# Side-chain changes in a minibinder against a DUF3299 domain-containing protein

The site on this DUF3299 domain-containing protein posed a mixed chemical problem. Aromatic and aliphatic side chains lay among charged residues and exposed loop backbone, so a binder had to cover nonpolar surface without stranding polar groups.

Target sequence: MKIKSLLCIFLFVLLSNSSFGQKKITWTNVLDIYAKEFRLAEENPQSALKEDGMSLEDIENTKVKIVGYFLDLDPDGKWFMISKNPFASCFFCGKSGPETILELFGYKNTNKKFKSDDIVEVTGFFNPVYDLEGKVSFGLDKATLKLVKK

Starting binder, 79 residues: MKENLKGLNKKELKEFMEEKVDELMKDSPPSIRELFYFFGDIAIRHSGLGDGQVVSPEDANEIFMDVFERVQELFKKRQ

Predicted complex (target, then binder):
């Protein structure tokens, strides 16, 4: 095998890793996806046709990055999430709904590294989870977390 | 069982949610995830958001936090 051939393979691998970047998303993007999938389309189809909003098709099973409040609410340590809003404030008083929460599927908070209401940057694969009644939540698979200093 | 919660005051809403905790935790309880969303939805839908509601969003959230803390304690006891 020639050295030039190996170099091309090496460059292709590097470019693939570099160009398959994490898409930075916002809680507005999550809201737009939720509205298109579950609520506004059912109740008002015309308002649900927001053309400039992000759709689930745009990011499903792709690697994304988002900042939110880490929540460790399960004493069994099997269920974790990030939220647009801190848990200690008026969390469910009409400010926090399913569209402001992303579950962390299969995440393990080893040695309690993160605590509830820590601000974290999460990188993971964006996917829906459907319940038995057809309602959906969104979450991140294979999530990695980094504490945000500010 | 469908429940009409419109018009419940703070005390009545708290009593309802506390009774639901006791009822749901008896036999084969739902997951803590399911209970989080169940009680969270009650707090969202029945506080300051519609006609006939007499519970402020702050009071509804306080009730949710108290009720969910009890749920967490019951799950901790099962460990």
């Amino acid at each position: 095998m020639k050295i030039k051939s190996l170099l091309c393979i090496f460059l292709f691998v590097l470019l693939s890793n570099s160009s398959f970047g994490q898409k930075k998303i916002t809680w507005t993007n999550v809201l737009d996806i939720y509205a298109k999938e579950f609520r506004l389309a059912e109740e008002n189809p015309q308002s649900a046709l927001k053309e400039d909003g992000m759709s689930l098709e745009d990011i499903e099973n792709t690697k994304v990055k988002i900042v939110g409040y880490f929540l460790d609410l399960d004493p069994d340590g099997k269920w974790f999430m990030i939220s647009k809003n801190p848990f200690a404030s008026c969390f469910f008083c009409g400010k926090s709904g399913p569209e402001t929460i992303l579950e962390l599927f299969g995440y393990k908070n080893t040695n309690k590294k993160f605590k509830s209401d820590d601000i974290v940057e999460v990188t993971g694969f964006f996917n829906p989870v459907y319940d038995l009644e057809g309602k959906v939540s969104f979450g991140l698979d294979k999530a990695t977390l980094k504490l945000v200093k500010k | 069982m469908k429940e009409n919660l419109k018009g419940l005051n703070k005390k009545e809403l708290k009593e309802f949610m506390e009774e639901k905790v006791d009822e749901l935790m008896k036999d084969s309880p739902p997951s803590i995830r399911e209970l989080f969303y169940f009680f969270g939805d009650i707090a969202i839908r029945h506080s300051g958001l519609g006609d006939g509601q007499v519970v402020s969003p702050e009071d509804a959230n306080e009730i949710f936090m108290d009720v969910f803390e009890r749920v967490q304690e019951l799950f901790k006891k099962r460990q």

Binder helices 2 and 3 faced the site. Each variant was made from, and compared with, the best design so far, called the template. All structures and outcomes came from computational prediction, and none was measured in an assay.

## 1. Position 36

The change p.Phe36Leu replaced a helix 2 ring that rested against target Leu73, Trp79, Met81, Phe91, Phe92 and Ile101. Predicted binding was sharply reduced, and no reliable binding pose emerged. Leucine, though hydrophobic, probably lacked the breadth to cover this patch.

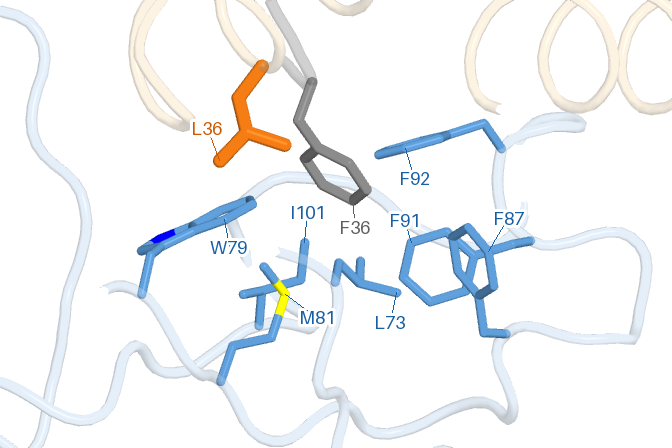
The change p.Phe36Leu, overlaid on the template's pose near target Leu73, Trp79, Met81 and Phe91, with the old side chain gray, the new one orange and target residues blue. Here and below, any dashes link polar atoms that lie close in one sampled model; the text follows the consensus of the predictions, so the two can differ.

## 2. Positions 18 and 44

This variant combined p.Glu18Met, at a helix 1 position without stable target contact, and p.Ile44Leu, where helix 2 touched target Phe92. The pair was predicted to weaken binding greatly. The model could not place the binder confidently, and neither change could be singled out.

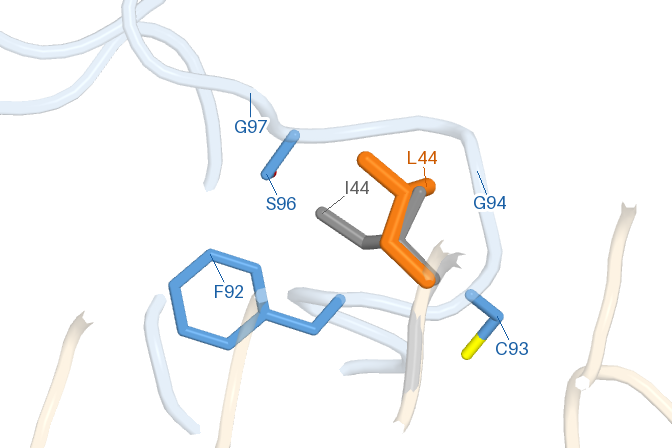
The change p.Ile44Leu, overlaid on the template's pose near target Phe92, Cys93 and Gly94.

## 3. Positions 4 and 37

The change p.Asn4Glu altered a loop residue with no lasting target contact, while p.Tyr37Phe removed a helix 2 hydroxyl at a residue hydrogen-bonded to target Glu103. Predicted binding was improved, and this variant became the template.

Binder Glu4 still made no stable contact, but Phe37 lay against target Trp79 and Glu103. Binder Ile44 also reached target Ser96, and binder Glu58 reached target Cys93. Ring packing may have compensated for the lost hydrogen bond, although the two changes were never tested separately.

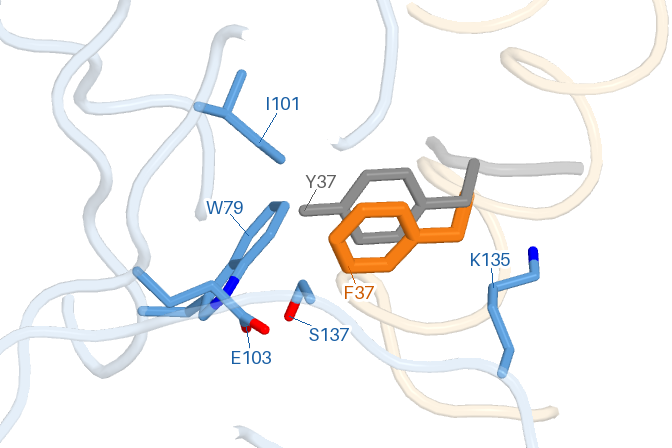
The change p.Tyr37Phe beside target Trp79, Ile101 and Glu103.

## 4. Position 61

In helix 3, p.Asn61Ser shortened a residue that touched target Cys90 and Phe92 and hydrogen-bonded to the backbone of target Phe91 and Phe92. Predicted affinity was lower. Serine kept the hydrogen bonds but lost target Cys90, while binder Phe36 left target Phe87 and binder Ile44 left target Ser96. Asparagine's extra reach probably supplied useful packing.

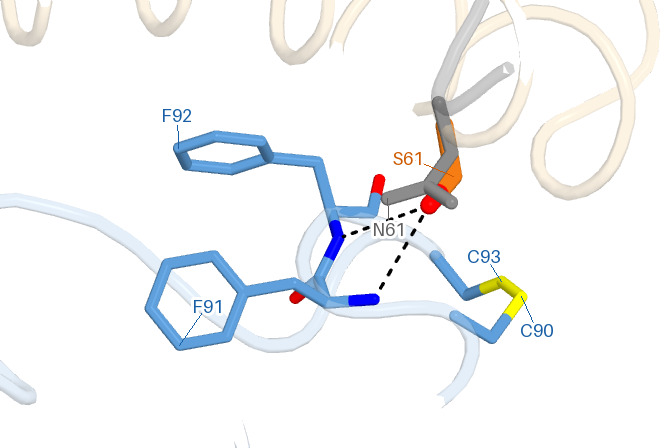
The change p.Asn61Ser beside target Cys90, Phe91, Phe92 and Cys93.

## 5. Position 45

The change p.Arg45Ile replaced a charged helix 2 residue that had no persistent target contact. It was predicted to strengthen binding and was carried forward in the new template.

Isoleucine made no stable contact either. Binder Arg33 gained a hydrogen bond to target Ser137, binder Phe39 met target Phe92, and binder Ile44 moved from target Phe92 to Gly94. Binder Phe36 and Phe37 lost target Phe87 and Trp79, respectively. The helix may have settled differently, but the contacts did not establish a cause.

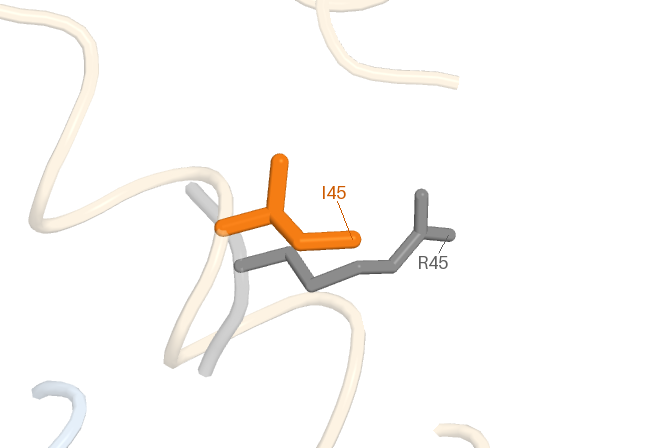
The change p.Arg45Ile, with no target residue close enough to be drawn.

## 6. Positions 37 and 61

Here p.Phe37Asn removed the ring lying on target Glu103, and p.Asn61Ser shortened the residue gripping the target's Cys90 to Cys93 loop. Predicted affinity was much lower.

Binder Asn37 held no stable contact, Ser61 shifted to target Ala88, and Arg33 lost its hydrogen bond to target Ser137. Serine alone had cost less on the previous template, suggesting that removing the ring added to the damage.

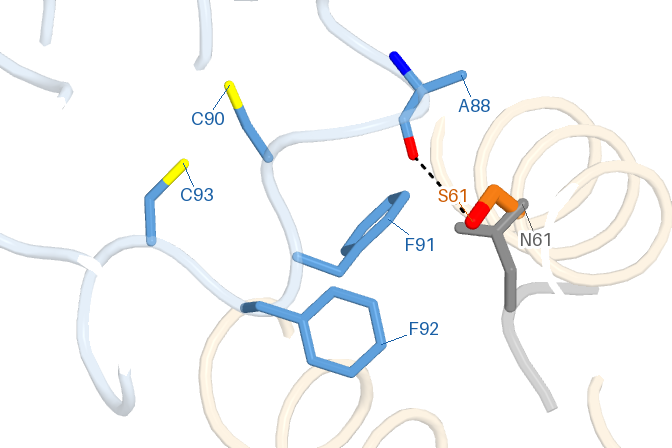
The change p.Asn61Ser near target Ala88, Cys90, Phe91 and Phe92.

## 7. Positions 36 and 57

This variant paired p.Phe36Thr, at the target's hydrophobic patch around Trp79 and Met81, with p.Pro57Ala, where helix 3 touched target Cys93. Predicted binding fell steeply, with no dependable pose. Threonine probably left the patch poorly covered, though the alanine may also have contributed.

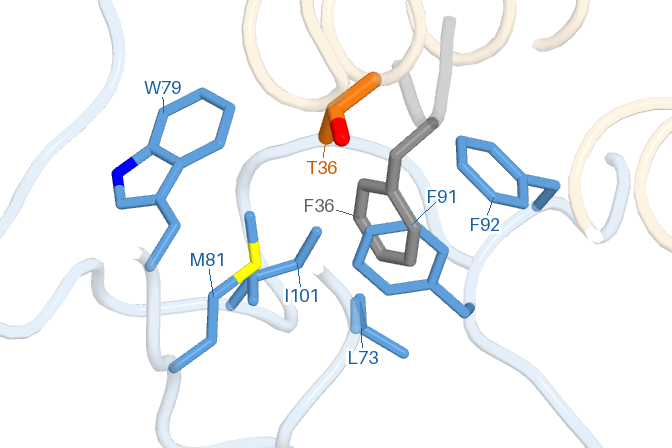
The change p.Phe36Thr among target Leu73, Trp79, Met81 and Phe91.

## 8. Positions 43 and 75

The change p.Ala43Ile enlarged a helix 2 residue against target Phe92, and p.Phe75Leu replaced a helix 3 ring against target Pro75. Together they were predicted to weaken binding substantially.

Neither new residue kept a stable contact, and binder Phe37 and Phe39 lost target Glu103 and Phe92, respectively. Crowding at binder position 43 or lost ring packing on the proline could each have been responsible.

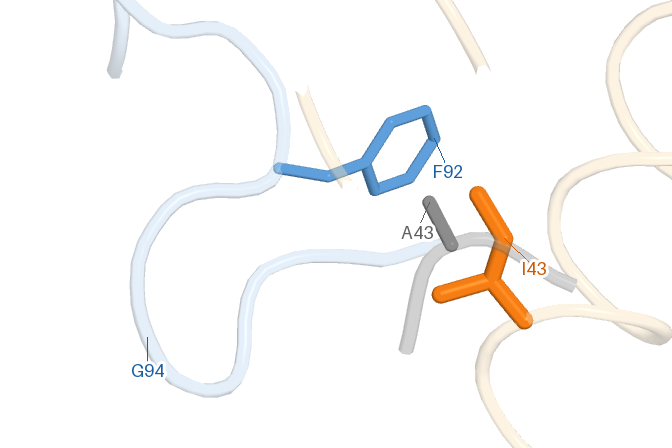
The change p.Ala43Ile near target Phe92 and Gly94.

## 9. Positions 43 and 68

Polar groups were added by p.Ala43Asn, next to target Phe92, and p.Phe68Tyr, where helix 3 covered target Leu73, Phe87 and Phe92. Predicted binding was greatly reduced, and the binder's placement became uncertain. Either the amide or the hydroxyl may have been buried without a hydrogen-bonding partner.

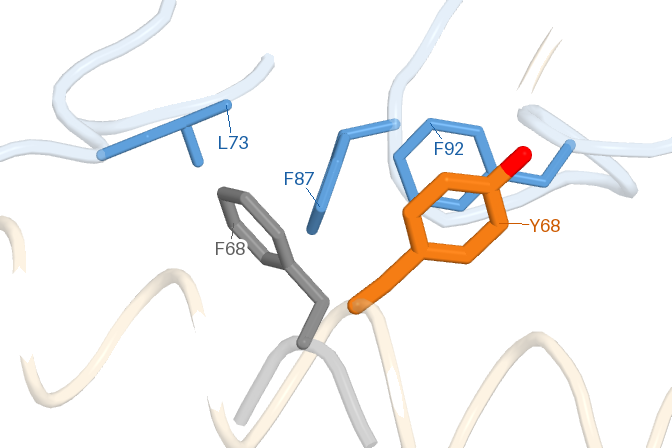
The change p.Phe68Tyr, overlaid on the template's pose near target Leu73, Phe87 and Phe92.

## 10. Positions 36 and 65

The change p.Phe36Asn put an amide at the target's Trp79 and Met81 patch, while p.Met65Pro replaced a helix 3 residue touching target Phe87 and Phe92. Predicted affinity dropped sharply, and no convincing complex formed in the model. Lost hydrophobic cover and a proline-distorted helix were both plausible causes.

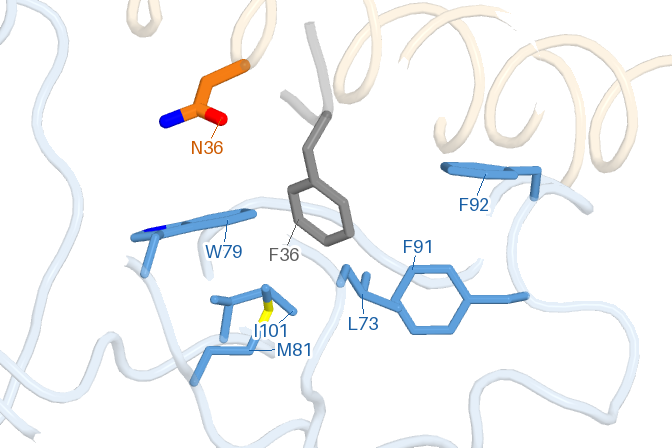
The change p.Phe36Asn, overlaid on the template's pose near target Leu73, Trp79, Met81 and Phe91.

## 11. Position 65

With p.Met65Gln, the thioether lying on target Phe87 and Phe92 became an amide of similar length. This was predicted to weaken binding severely.

Glutamine touched target Cys93 instead. Binder Phe36 lost target Met81, Phe91 and Ile101, while binder Phe37 and Ile44 picked up target Phe91. The target's rings apparently needed a nonpolar partner here to keep the wider interface in place.

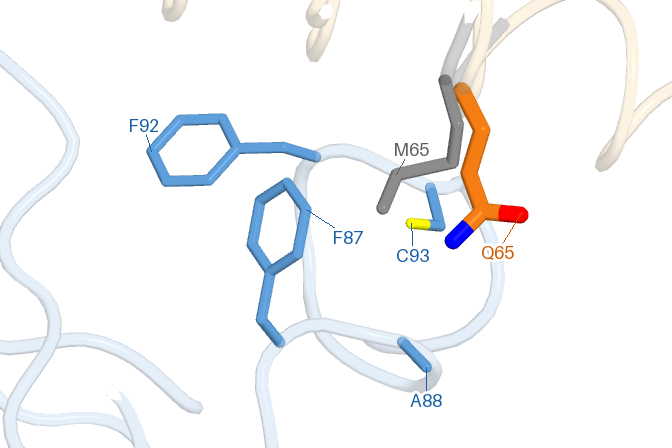
The change p.Met65Gln near target Phe87, Phe92 and Cys93.

## 12. Positions 39 and 58

This variant joined p.Phe39Trp, enlarging a helix 2 ring on target Phe92, with p.Glu58Asn, shortening and neutralizing a helix 3 residue on target Cys90. Predicted affinity was far lower, and the pose was unreliable. The indole may have been too bulky, but its effect was not isolated.

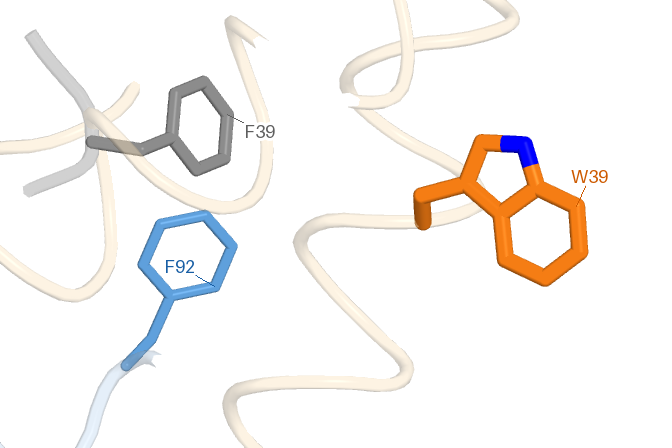
The change p.Phe39Trp, overlaid on the template's pose beside target Phe92.

## 13. Position 41

In helix 2, p.Asp41His removed a carboxylate that formed a salt bridge with target Lys135. A large loss of binding was predicted, with no trustworthy pose. Histidine could not supply the negative charge, which was the likely reason, although its bulk may also have mattered.

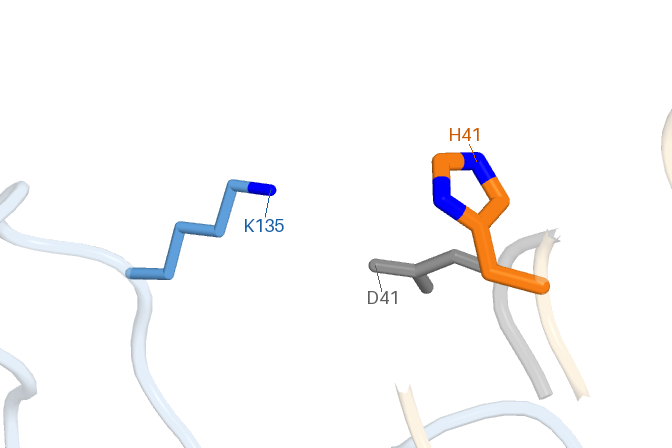
The change p.Asp41His, overlaid on the template's pose beside target Lys135.

## 14. Positions 36 and 43

Leucine was introduced by p.Phe36Leu, at the target's hydrophobic patch, and by p.Ala43Leu, next to target Phe92. Predicted binding was strongly reduced.

The binder shifted. Its Leu36 kept target Leu73 and Met81 and gained Phe92, but lost Trp79, Phe91 and Ile101, while its Leu43 moved to target Cys93. Leucine at position 36 had been very costly alone in variant 1, so it may have been sufficient to explain this result.

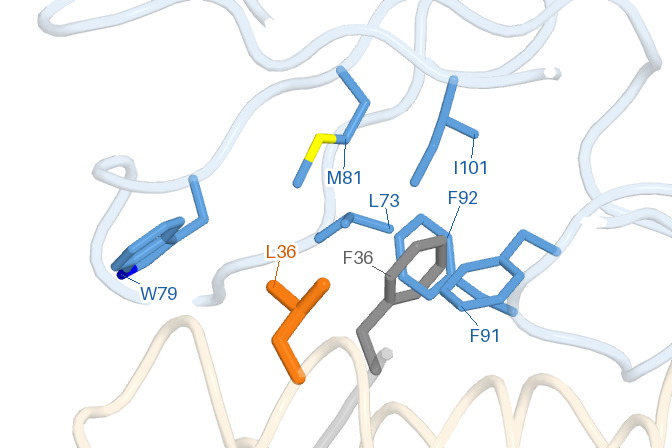
The change p.Phe36Leu among target Leu73, Trp79, Met81 and Phe92.

## 15. Position 72

The helix 3 change p.Gln72Leu replaced a residue that hydrogen-bonded to the backbone of target Leu73 and touched target Pro75. Predicted affinity was much lower.

Leucine kept the proline contact but could not form the hydrogen bond. Binder Phe68 lost target Phe87, and binder Phe75 lost target Pro75. The amide had probably held this end of the helix in register.

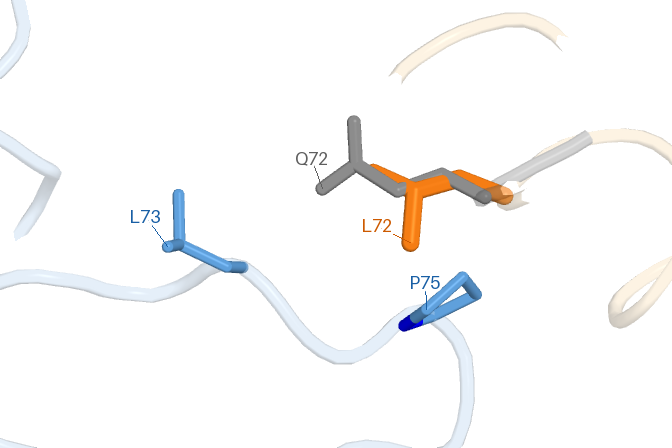
The change p.Gln72Leu beside target Leu73 and Pro75.

## 16. Positions 33 and 68

The change p.Arg33Tyr replaced a helix 2 residue that lay on target Trp79, formed a salt bridge with Glu103 and hydrogen-bonded to Ser137. Alongside it, p.Phe68Met removed the ring covering target Leu73, Phe87 and Phe92. The combination was predicted to weaken binding greatly, and no confident placement was found. Loss of either the charge or the ring could have accounted for this.

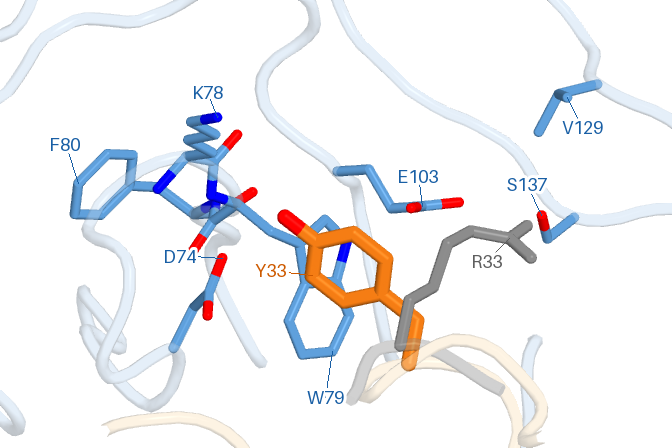
The change p.Arg33Tyr, overlaid on the template's pose near target Trp79, Glu103 and Ser137.

## 17. Positions 54 and 65

This variant combined p.Val54Asn, at a loop position without stable target contact, and p.Met65Gln, against target Phe87 and Phe92. Predicted binding was heavily reduced, leaving the pose unresolved. Glutamine alone had caused a large predicted loss in variant 11 and was the likelier cause.

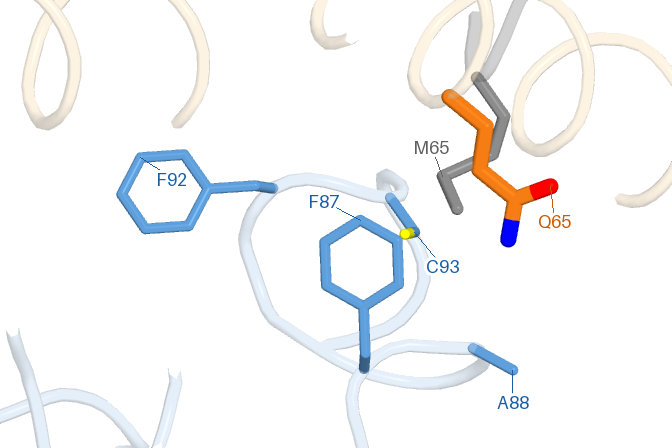
The change p.Met65Gln near target Phe87, Ala88 and Phe92.

## The final design and what the target favored

Variant 5 was the best overall, carrying p.Asn4Glu, p.Tyr37Phe and p.Arg45Ile. Its interface was modelled confidently, and its predicted binding was far better than that of the starting design.

Final sequence: MKEELKGLNKKELKEFMEEKVDELMKDSPPSIRELFFFFGDIAIIHSGLGDGQVVSPEDANEIFMDVFERVQELFKKRQ

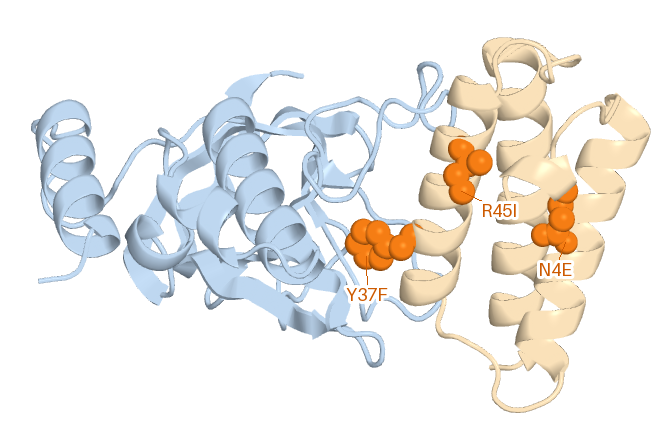
The final complex, with the target pale blue, the binder pale orange and the side chains that differ from the start as orange spheres.

The predictions favored a nonpolar center, with binder Phe36 spanning target Leu73, Trp79, Met81, Phe91 and Ile101, and binder Met65 covering target Phe87 and Phe92. Around it they favored specific polar partners on the binder: a carboxylate at 41 for target Lys135, and amides at 61 and 72 for the target's loop backbone. Isoleucine was preferred to arginine at 45, despite making no stable contact.

Evidence from paired changes was less certain. It supported keeping binder Arg33 opposite target Glu103, phenylalanine at binder positions 37, 39, 68 and 75, and a small residue at 43 beside target Phe92. The predictions argued most clearly against shrinking the ring at 36, making 65 polar, shortening 61, or giving up the salt bridge at 41 or the hydrogen bond at 72.